The site on this target, a Cupin 2 conserved barrel domain-containing protein from Pseudonocardiaceae, poses a mixed chemical problem. Its loops carry acidic side chains and histidines, while its strands present phenylalanines and an arginine. A binder has to cover the greasy surfaces without stripping water from polar groups and leaving them unpaired.

Target sequence: MFERHGFVFHPHASPSNGGSTQIALWTVEVPADAESERHQVDKEEVFHVLEGSVTINDVAAGAGDTVVVPPHLEFQLVGGPAKVLVATSVGITGLVGDQRITPPWAV

Starting nanobody (VHH): QVQLVESGGGLVQSGDSLRLSCTASGRISDFYAMGWYRQAPGKRRELVADIRRNGGTNYADSVKGRFTISRDNTKDTVYLQMNSLKPEDTAVYYCNAFGGKGFSDYWGKGTQVTVSS

In silico complex, binder last:
């Protein structure tokens, strides 16, 4: 479990969690005042909202909704409160110009 | 890569004040939040205080009224003013910057704060 300023990440599958080699899976609890910078990642991400509501890539999503963000598409996450299941490929990195950032909950 | 450097830790007596600083090698306004965590020996790292990009602040219950977080975006620095220090505040204090592009997560190396009776 990782906690950062009101966000809570619960890893379910990754190389460090159950030895998953291809799929990374986690649940994120999103606080009400969340607003990410617009960013892109190098793998497809699937966001499935379990509870509450959040805006992902300008799509308002509530419980039961799924939003798919393709690789290399800039998007933003806004709002909460929500609990969101996220699935992606192992090795996903965030892309900020030339800089690659690997989330700790996916390794 | 963003580096975070803490300063201002030390040994003080109960009732004293200290001010911690955390200077970033990048723009702190790019992060969703910056703040301070602490870890005492044998305990989990816990949130002490944070400041959000929109200016909102949060404090652990154990420090409310005694600690104040602030920032200076022109110096890319976050401060923690710690007043009325208690022995229970003894810990390594870590700066964290979170939620920039790609849900980035950066930590400083920590600064020791020790409060004696």
């Amino acid at each position: 479990m990782f906690e950062r300023h009101g966000f809570v990440f619960h890893p379910h599958a990754s190389p460090s969690n159950g030895g998953s080699t291809q799929i990374a899976l986690w649940t994120v609890e999103v606080p009400a005042d969340a607003e990410s910078e617009r960013h892109q990642v190098d793998k497809e991400e699937v966001f499935h909202v379990l509870e509450g509501s959040v805006t992902i890539n300008d799509v308002a999503a509530g419980a039961g909704d799924t939003v798919v963000v393709p690789p290399h598409l800039e998007f933003q996450l806004v709002g909460g409160p929500a609990k969101v299941l996220v699935a992606t490929s192992v090795g996903i990195t965030g892309l900020v110009g030339d800089q690659r950032i690997t989330p700790p909950w996916a390794v | 890569q963003v580096q975070l450097v803490e300063s201002g830790g030390g040994l003080v007596q109960s009732g004293d004040s200290l001010r911690l600083s955390c200077t970033a090698s990048g723009r702190i306004s790019d992060f969703y939040a910056m703040g301070w965590y602490r870890q005492a020996p044998g305990k989990r790292r816990e949130l002490v205080a944070d400041i959000r990009r929109n200016g909102g602040t949060n404090y652990a219950d154990s420090v409310k009224g005694r600690f104040t977080i602030s920032r200076d975006n022109t110096k890319d620095t976050v401060y923690l003013q710690m007043n009325s220090l208690k022995p229970e505040d003894t810990a390594v204090y870590y700066c964290n910057a979170f939620g920039g592009k790609g849900f980035s997560d950066y930590w400083g190396k920590g600064t020791q704060v020790t409060v004696s009776s």

The structures here are computer models, so read every effect on binding as a prediction and not a measurement. Each candidate adds mutations to the current lead, the best design so far, and is compared with it. Numbering is sequential along each chain, not by an antibody scheme, and CDR1 to CDR3 are the binder's variable loops.

## Candidate 1

The binder takes asparagine in place of Arg53 in CDR2 and valine in place of Phe103 in CDR3. Arg53 forms a salt bridge with target Glu37 and a hydrogen bond to the Glu35 backbone, while Phe103 rests against target Ser36 and His39.

Predicted binding is reduced, and no reliable complex emerges. Losing a charge pair, an aromatic surface or both could be responsible.

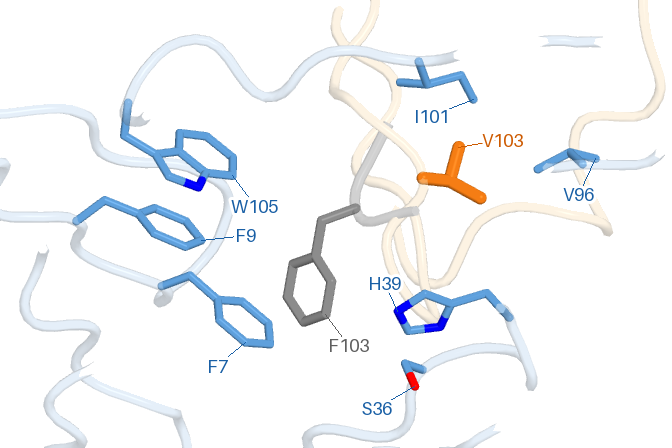
Valine (orange) in place of binder Phe103 (gray), overlaid on the earlier pose near target Ser36 and His39 (blue). Throughout, dashed lines are the polar contacts of just the one model drawn; only those that persist from model to model count as bonds in the text.

## Candidate 2

Here the mutations are serine in place of Asp30 in CDR1 and lysine in place of Gly100 in CDR3. Asp30 sits near the similarly charged target Glu37, and Gly100 has no steady partner.

The pair reduces predicted binding and leaves the pose uncertain. Removing a repulsion ought to help, so suspicion falls on the bulky lysine, though neither mutation is tested alone.

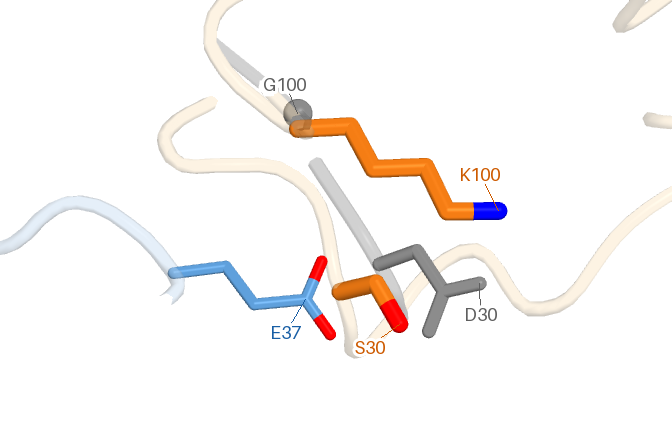
Lysine in place of binder Gly100 and serine in place of Asp30, with target Glu37.

## Candidate 3

Next come asparagine in place of Asp50 in CDR2 and arginine in place of Lys101 in CDR3. Asp50 hydrogen-bonds to target His5, and Lys101 lies against target Glu37 and Val96.

Predicted binding is reduced, with no dependable geometry. Even conservative exchanges can matter: a neutral amide may hold a histidine less well than a carboxylate does.

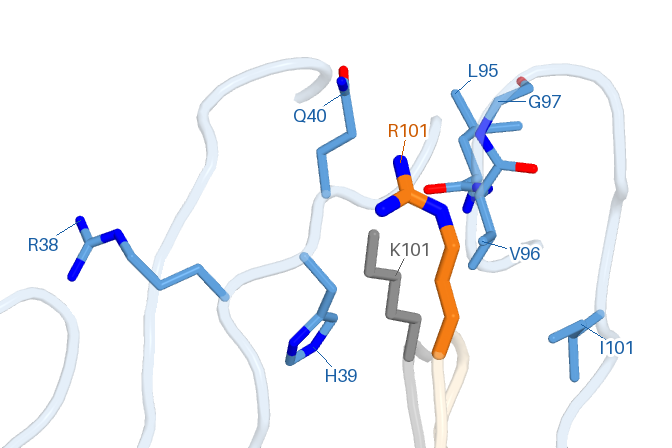
Arginine in place of binder Lys101, overlaid on the earlier pose near target His39 and Val96.

## Candidate 4

This candidate has glutamine in place of Arg53 and phenylalanine in place of Asp105 in CDR3. The old residues form salt bridges with target Glu37 and Arg4, respectively.

The result is reduced predicted binding and an unsettled pose. Neither replacement is charged, which may cost the binder its electrostatic match.

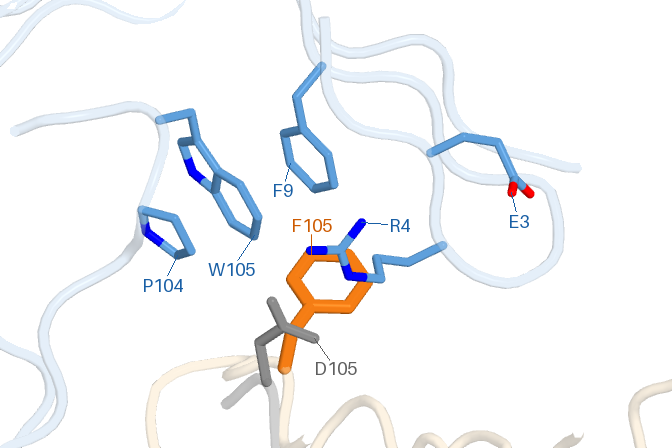
Phenylalanine in place of binder Asp105, overlaid on the earlier pose near target Arg4 and Phe9.

## Candidate 5

The same partners of target Glu37 and Arg4 change again, with serine in place of Arg53 and glutamine in place of Asp105.

Predicted binding is again reduced, and placement is uncertain. Polarity alone apparently cannot substitute at one or both positions.

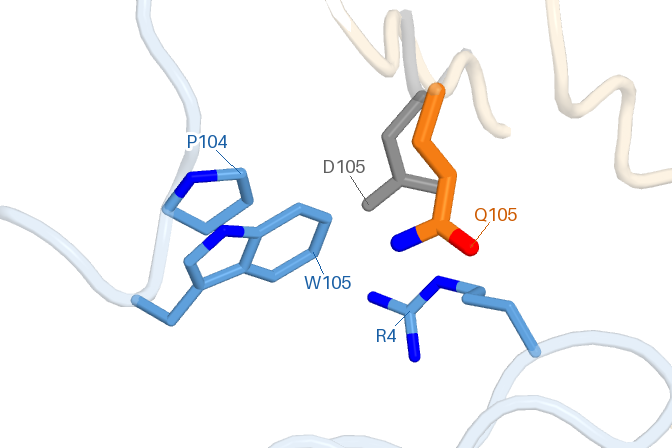
Glutamine in place of binder Asp105, overlaid on the earlier pose near target Arg4.

## Candidate 6

The binder receives phenylalanine in place of Tyr32 in CDR1 and asparagine in place of Tyr106 in CDR3. Tyr32 touches target Phe7 and Ala34 and hydrogen-bonds to Asp33, while Tyr106 hydrogen-bonds to target Gln99.

Together they reduce predicted binding. Lost hydrogen bonds may contribute, but there is no trustworthy pose to check.

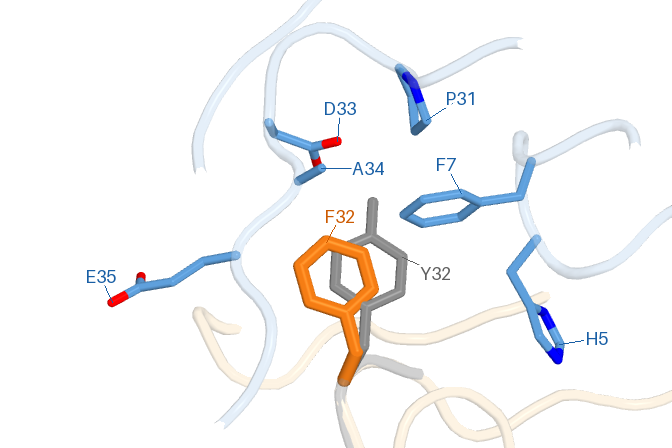
Phenylalanine in place of binder Tyr32, overlaid on the earlier pose near target Phe7 and Asp33.

## Candidate 7

CDR3 takes valine in place of Gly102 and tyrosine in place of Asp105. The glycine grazes target His39, Gly94 and Ile101, and the aspartate pairs with target Arg4.

Predicted binding is reduced, without a well-defined complex. Tyrosine cannot keep the salt bridge, and valine may restrict a turn that glycine allows.

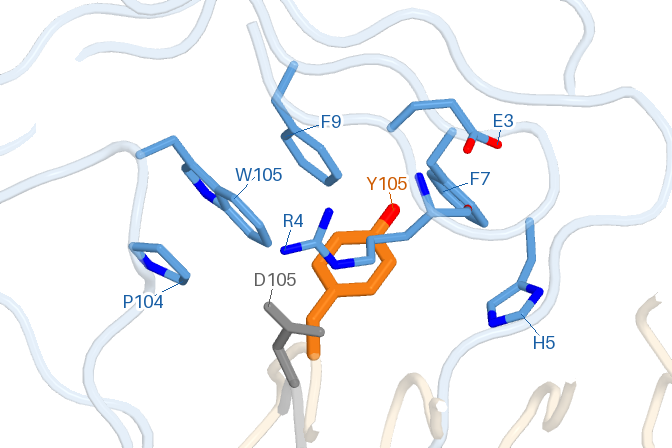
Tyrosine in place of binder Asp105, overlaid on the earlier pose near target Arg4 and Phe9.

## Candidate 8

Now consider arginine in place of Asp30 and leucine in place of Asn54 in CDR2. Asp30 lies near target Glu37, and Asn54 only brushes target Asp33.

Predicted binding is greatly improved, and this becomes the current lead. Binder Arg30 takes over the salt bridge to target Glu37 from binder Arg53, while Leu54 scarcely reaches target Glu35. CDR3 adjusts too: Gly99 makes a backbone-to-backbone hydrogen bond with target Glu37, and Lys101 leaves target Val96 for His39 and a salt bridge with Glu45. Turning repulsion into attraction is the likeliest explanation, although the leucine may contribute.

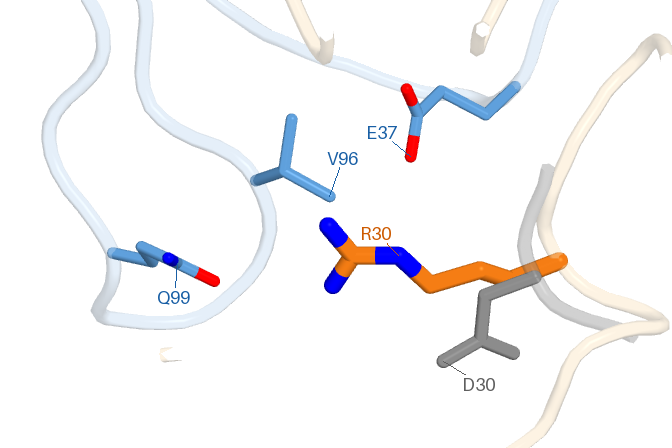
Arginine in place of binder Asp30, with target Glu37, Val96 and Gln99.

## Candidate 9

The mutations are serine in place of Gly56 in CDR2 and leucine in place of Lys101. Gly56 has no steady contact. Lys101 now lies among target His39, Phe47 and Leu77 and pairs with Glu45.

This improves predicted binding, and both mutations join the current lead. Ser56 hydrogen-bonds to target Asp33, binder Arg53 settles against target Glu35, and Leu101 nestles among target Ser36, His39, Phe75 and Leu77. That largely nonpolar pocket may prefer leucine because burying a charge is costly even with a partner, but the serine could share the credit.

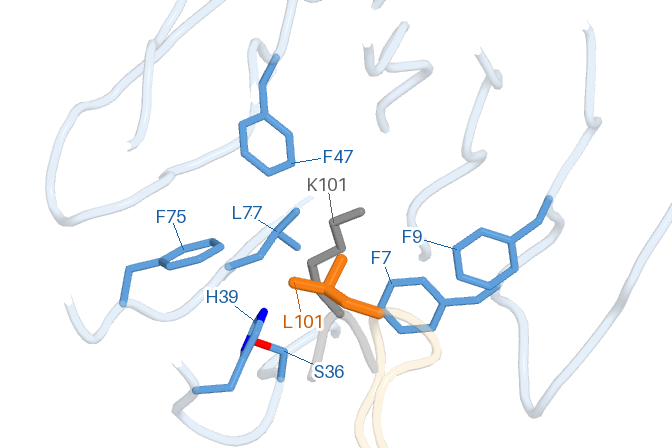
Leucine in place of binder Lys101, with target His39, Phe75 and Leu77.

## Candidate 10

CDR3 receives tryptophan in place of Asn96 and valine in place of Leu101. Asn96 hydrogen-bonds to target His5, and Leu101 reaches target Phe75 and Leu77.

Predicted binding is sharply reduced, and no convincing pose remains. Tryptophan may crowd the histidine, while valine may be too short for the pocket.

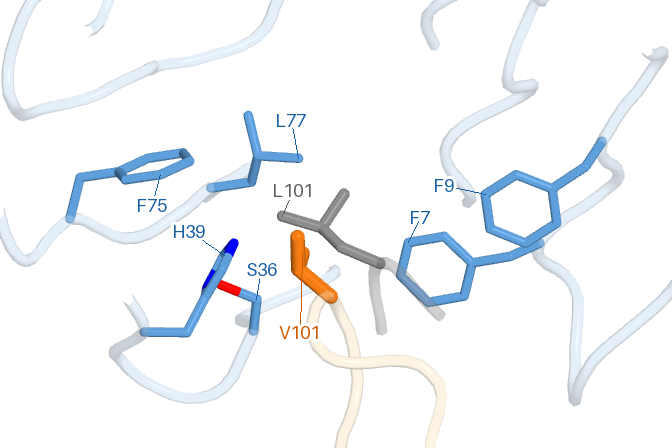
Valine in place of binder Leu101, with target His39, Phe75 and Leu77.

## Candidate 11

CDR1 takes leucine in place of Phe31 and serine in place of Ala33. Phe31 skims target Glu37, and Ala33 sits against target His5.

The outcome is a large reduction in predicted binding. Both new residues keep those contacts, and CDR3 gains some with target Ile101 and Glu37. However, binder Arg30 loses its salt bridge to target Glu37, and binder Asp50 its hydrogen bond to target His5, so the damage may be indirect.

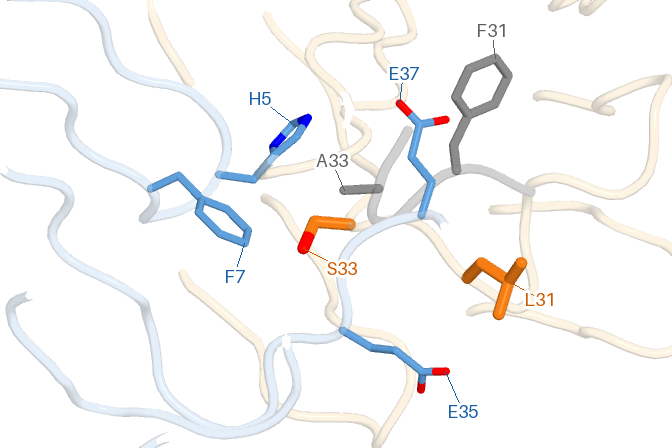
Serine in place of binder Ala33 and leucine in place of Phe31, with target His5 and Glu37.

## Candidate 12

This candidate combines phenylalanine in place of Tyr32 with alanine in place of Asn96. Tyr32 hydrogen-bonds to target Asp33 and the His5 backbone, and Asn96 also bonds to that histidine.

Predicted binding is greatly reduced, with the pose in doubt. Both mutations remove polar groups around target His5, plausibly leaving it covered but poorly paired.

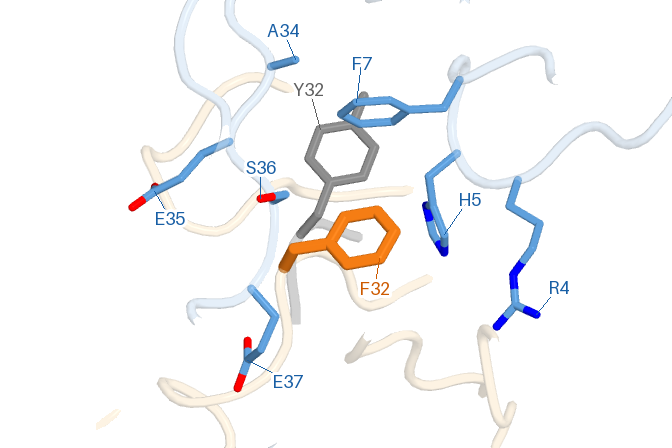
Phenylalanine in place of binder Tyr32, with target His5, Phe7 and Glu35.

## Candidate 13

The binder takes histidine in place of Arg52 in CDR2 and methionine in place of Asp105. Arg52 pairs with target Asp33 and hydrogen-bonds to the His5 backbone, while Asp105 pairs with target Arg4.

These mutations strongly reduce predicted binding and yield no reliable complex. Histidine probably lacks the reach of arginine, and methionine offers no countercharge.

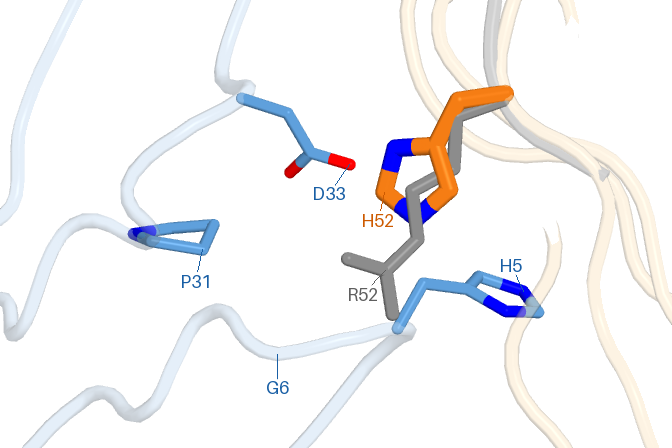
Histidine in place of binder Arg52, overlaid on the earlier pose near target His5 and Asp33.

## Candidate 14

Next are alanine in place of Tyr32 and lysine in place of Arg53. Besides its hydrogen bonds, Tyr32 leans on target His5, Phe7, Ala34 and Glu35. Arg53 now forms a salt bridge with target Glu35.

Predicted binding is greatly improved, making this the current lead. Ala32 keeps only the contact with target Phe7, and Lys53 preserves the salt bridge. Binder Arg52 gains contact with target Pro31, while binder Phe98 loses contact with target His5. The contacts do not readily explain the gain. Removing the ring may relieve crowding, but its effect cannot be separated from that of the lysine.

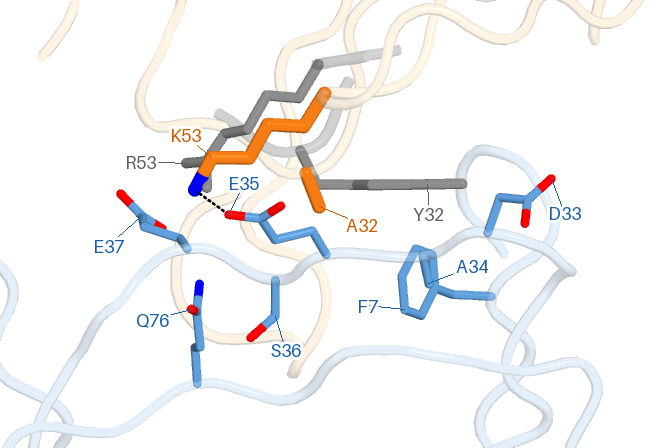
Alanine in place of binder Tyr32 and lysine in place of Arg53, with target Phe7 and Glu35.

## Candidate 15

Here the binder has tyrosine in place of Gly35 in CDR1 and arginine in place of Gly99 in CDR3. Gly35 lightly touches target His5, and Gly99 bonds backbone to backbone with target Glu37.

Predicted binding is severely reduced, and the binder has no clear placement. One or both glycines probably sit where a large side chain cannot fit.

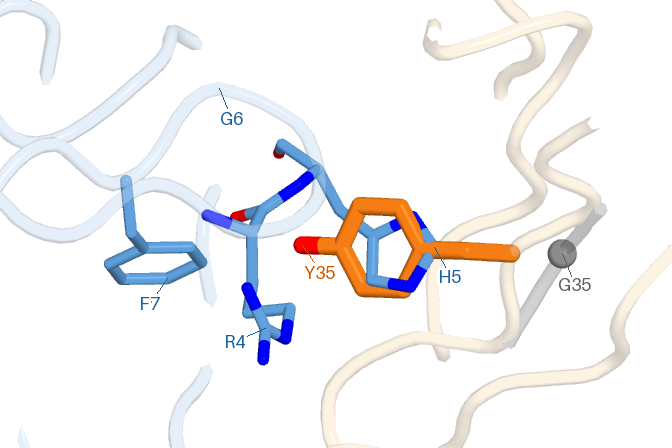
Tyrosine in place of binder Gly35, overlaid on the earlier pose near target Arg4 and His5.

## Candidate 16

This candidate puts tyrosine in place of Ala32 and leucine in place of Gly100. Ala32 contacts target Phe7, and Gly100 grazes target Phe7, Phe9 and Ser36.

Predicted binding is much reduced. The tyrosine meets target His5, Phe7 and Glu35, and the leucine covers target Phe7, Phe9 and Ser36, but the pose shifts. Despite new hydrogen bonds to target Arg4, binder Arg30 loses its salt bridge, and framework Tyr37 loses its bonds to target Glu3 and His5. Added bulk seems to displace better interactions.

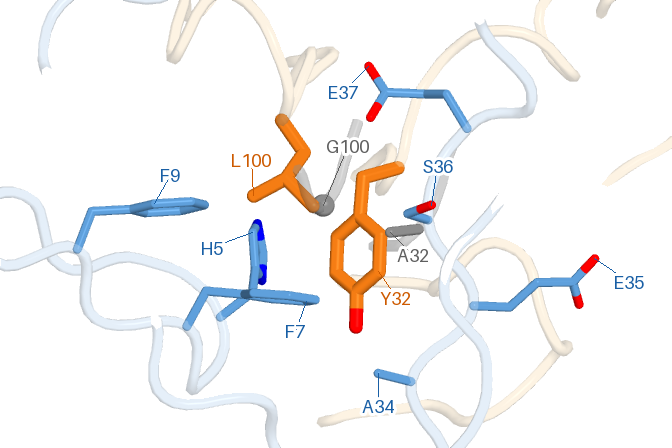
Tyrosine in place of binder Ala32 and leucine in place of Gly100, with target His5, Phe7 and Phe9.

## Candidate 17

The mutations are tyrosine in place of Phe31 and serine in place of Phe98 in CDR3. Phe31 brushes target Glu37, whereas Phe98 lies against target Phe2, Arg4, Phe7 and Phe9.

A large reduction in predicted binding follows, with no credible pose. The likelier cause is the serine, which is too small and polar to cover that aromatic patch.

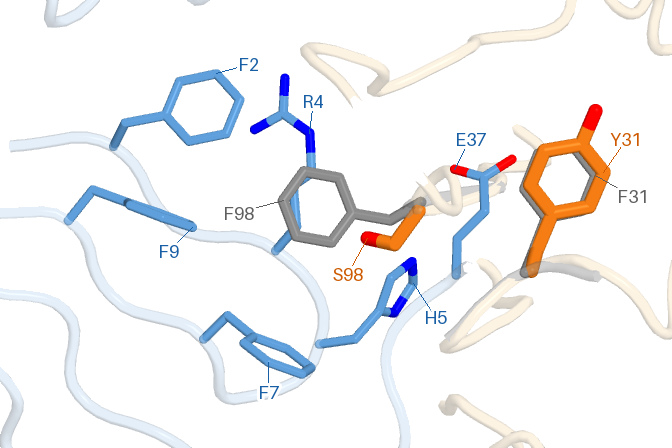
Serine in place of binder Phe98 and tyrosine in place of Phe31, with target Phe2, Phe7, Phe9 and Glu37.

## Candidate 18

The binder takes glycine in place of Arg30 and serine in place of Asn96, changing partners of target Glu37 and His5, respectively.

Predicted binding is reduced. Ser96 still hydrogen-bonds to the histidine, but Gly30 hardly touches the glutamate, and binder Arg52 loses its bond to the target His5 backbone. A new backbone hydrogen bond from binder Ser104 to target Glu37 apparently does not compensate.

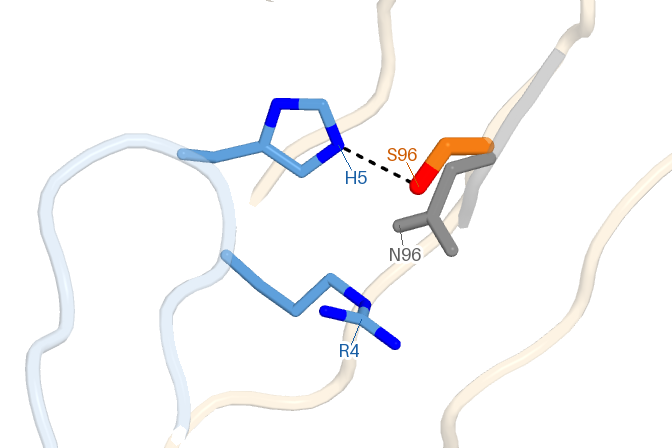
Serine in place of binder Asn96, with target Arg4 and His5.

## Candidate 19

This candidate has aspartate in place of Arg52 and asparagine in place of Ser104 in CDR3. Arg52 touches target Pro31 and bonds to the backbone of target His5 and Ala32. Ser104 hydrogen-bonds to target Glu37.

Predicted binding is greatly reduced. Asn104 keeps its bond and adds contact with target Ile101, but Asp52 finds no steady partner, and binder Tyr37 loses its bonds to target Glu3 and His5. A short acid probably cannot replace a long hydrogen-bond donor beside this acidic loop.

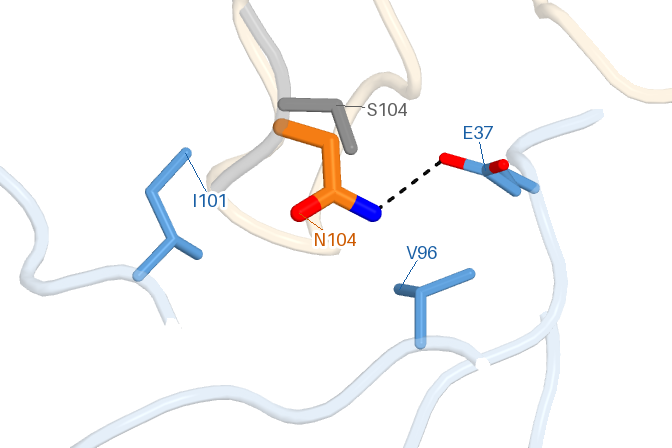
Asparagine in place of binder Ser104, with target Glu37, Val96 and Ile101.

## What this target wants

Candidate 14 is the best design overall, with predicted binding greatly improved over the start and a confidently modeled interface. It carries Arg30 and Leu54 from candidate 8, Ser56 and Leu101 from candidate 9, and its own Ala32 and Lys53.

Final nanobody: QVQLVESGGGLVQSGDSLRLSCTASGRISRFAAMGWYRQAPGKRRELVADIRKLGSTNYADSVKGRFTISRDNTKDTVYLQMNSLKPEDTAVYYCNAFGGLGFSDYWGKGTQVTVSS

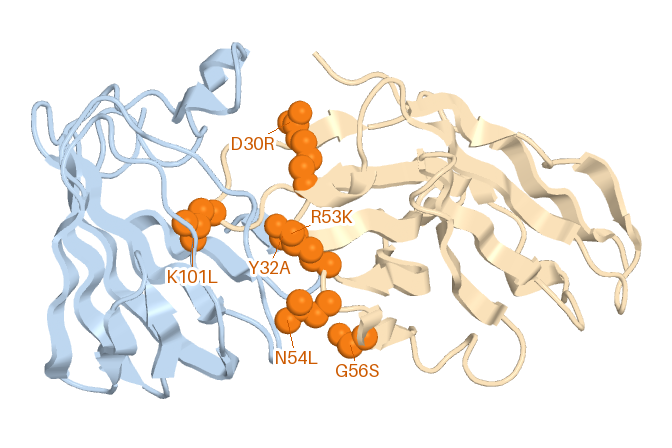
The final complex, with the target pale blue, the binder pale orange and side chains that differ from the start as orange spheres.

Because the mutations come in pairs, preferences at single positions are inferences. The predictions favor complementary charges: binder Arg30 opposite target Glu37, a basic residue at binder position 53 opposite target Glu35, and binder Asp105 opposite target Arg4. Around target His5, they favor hydrogen-bonding side chains, supplied by binder Tyr37, Asp50, Arg52 and Asn96.

They also favor substantial hydrophobic side chains in CDR3. Binder Phe98 covers the target's phenylalanine patch, Leu101 reaches target Phe75 and Leu77, and Phe103 lies against target His39, Val41 and Ile101.

Binder positions 32, 33, 35, 99, 100 and 102 appear best kept small. The predictions argue against adding bulk there, shrinking the hydrophobic anchors, or trading the hydrogen bonds around target His5 for extra packing.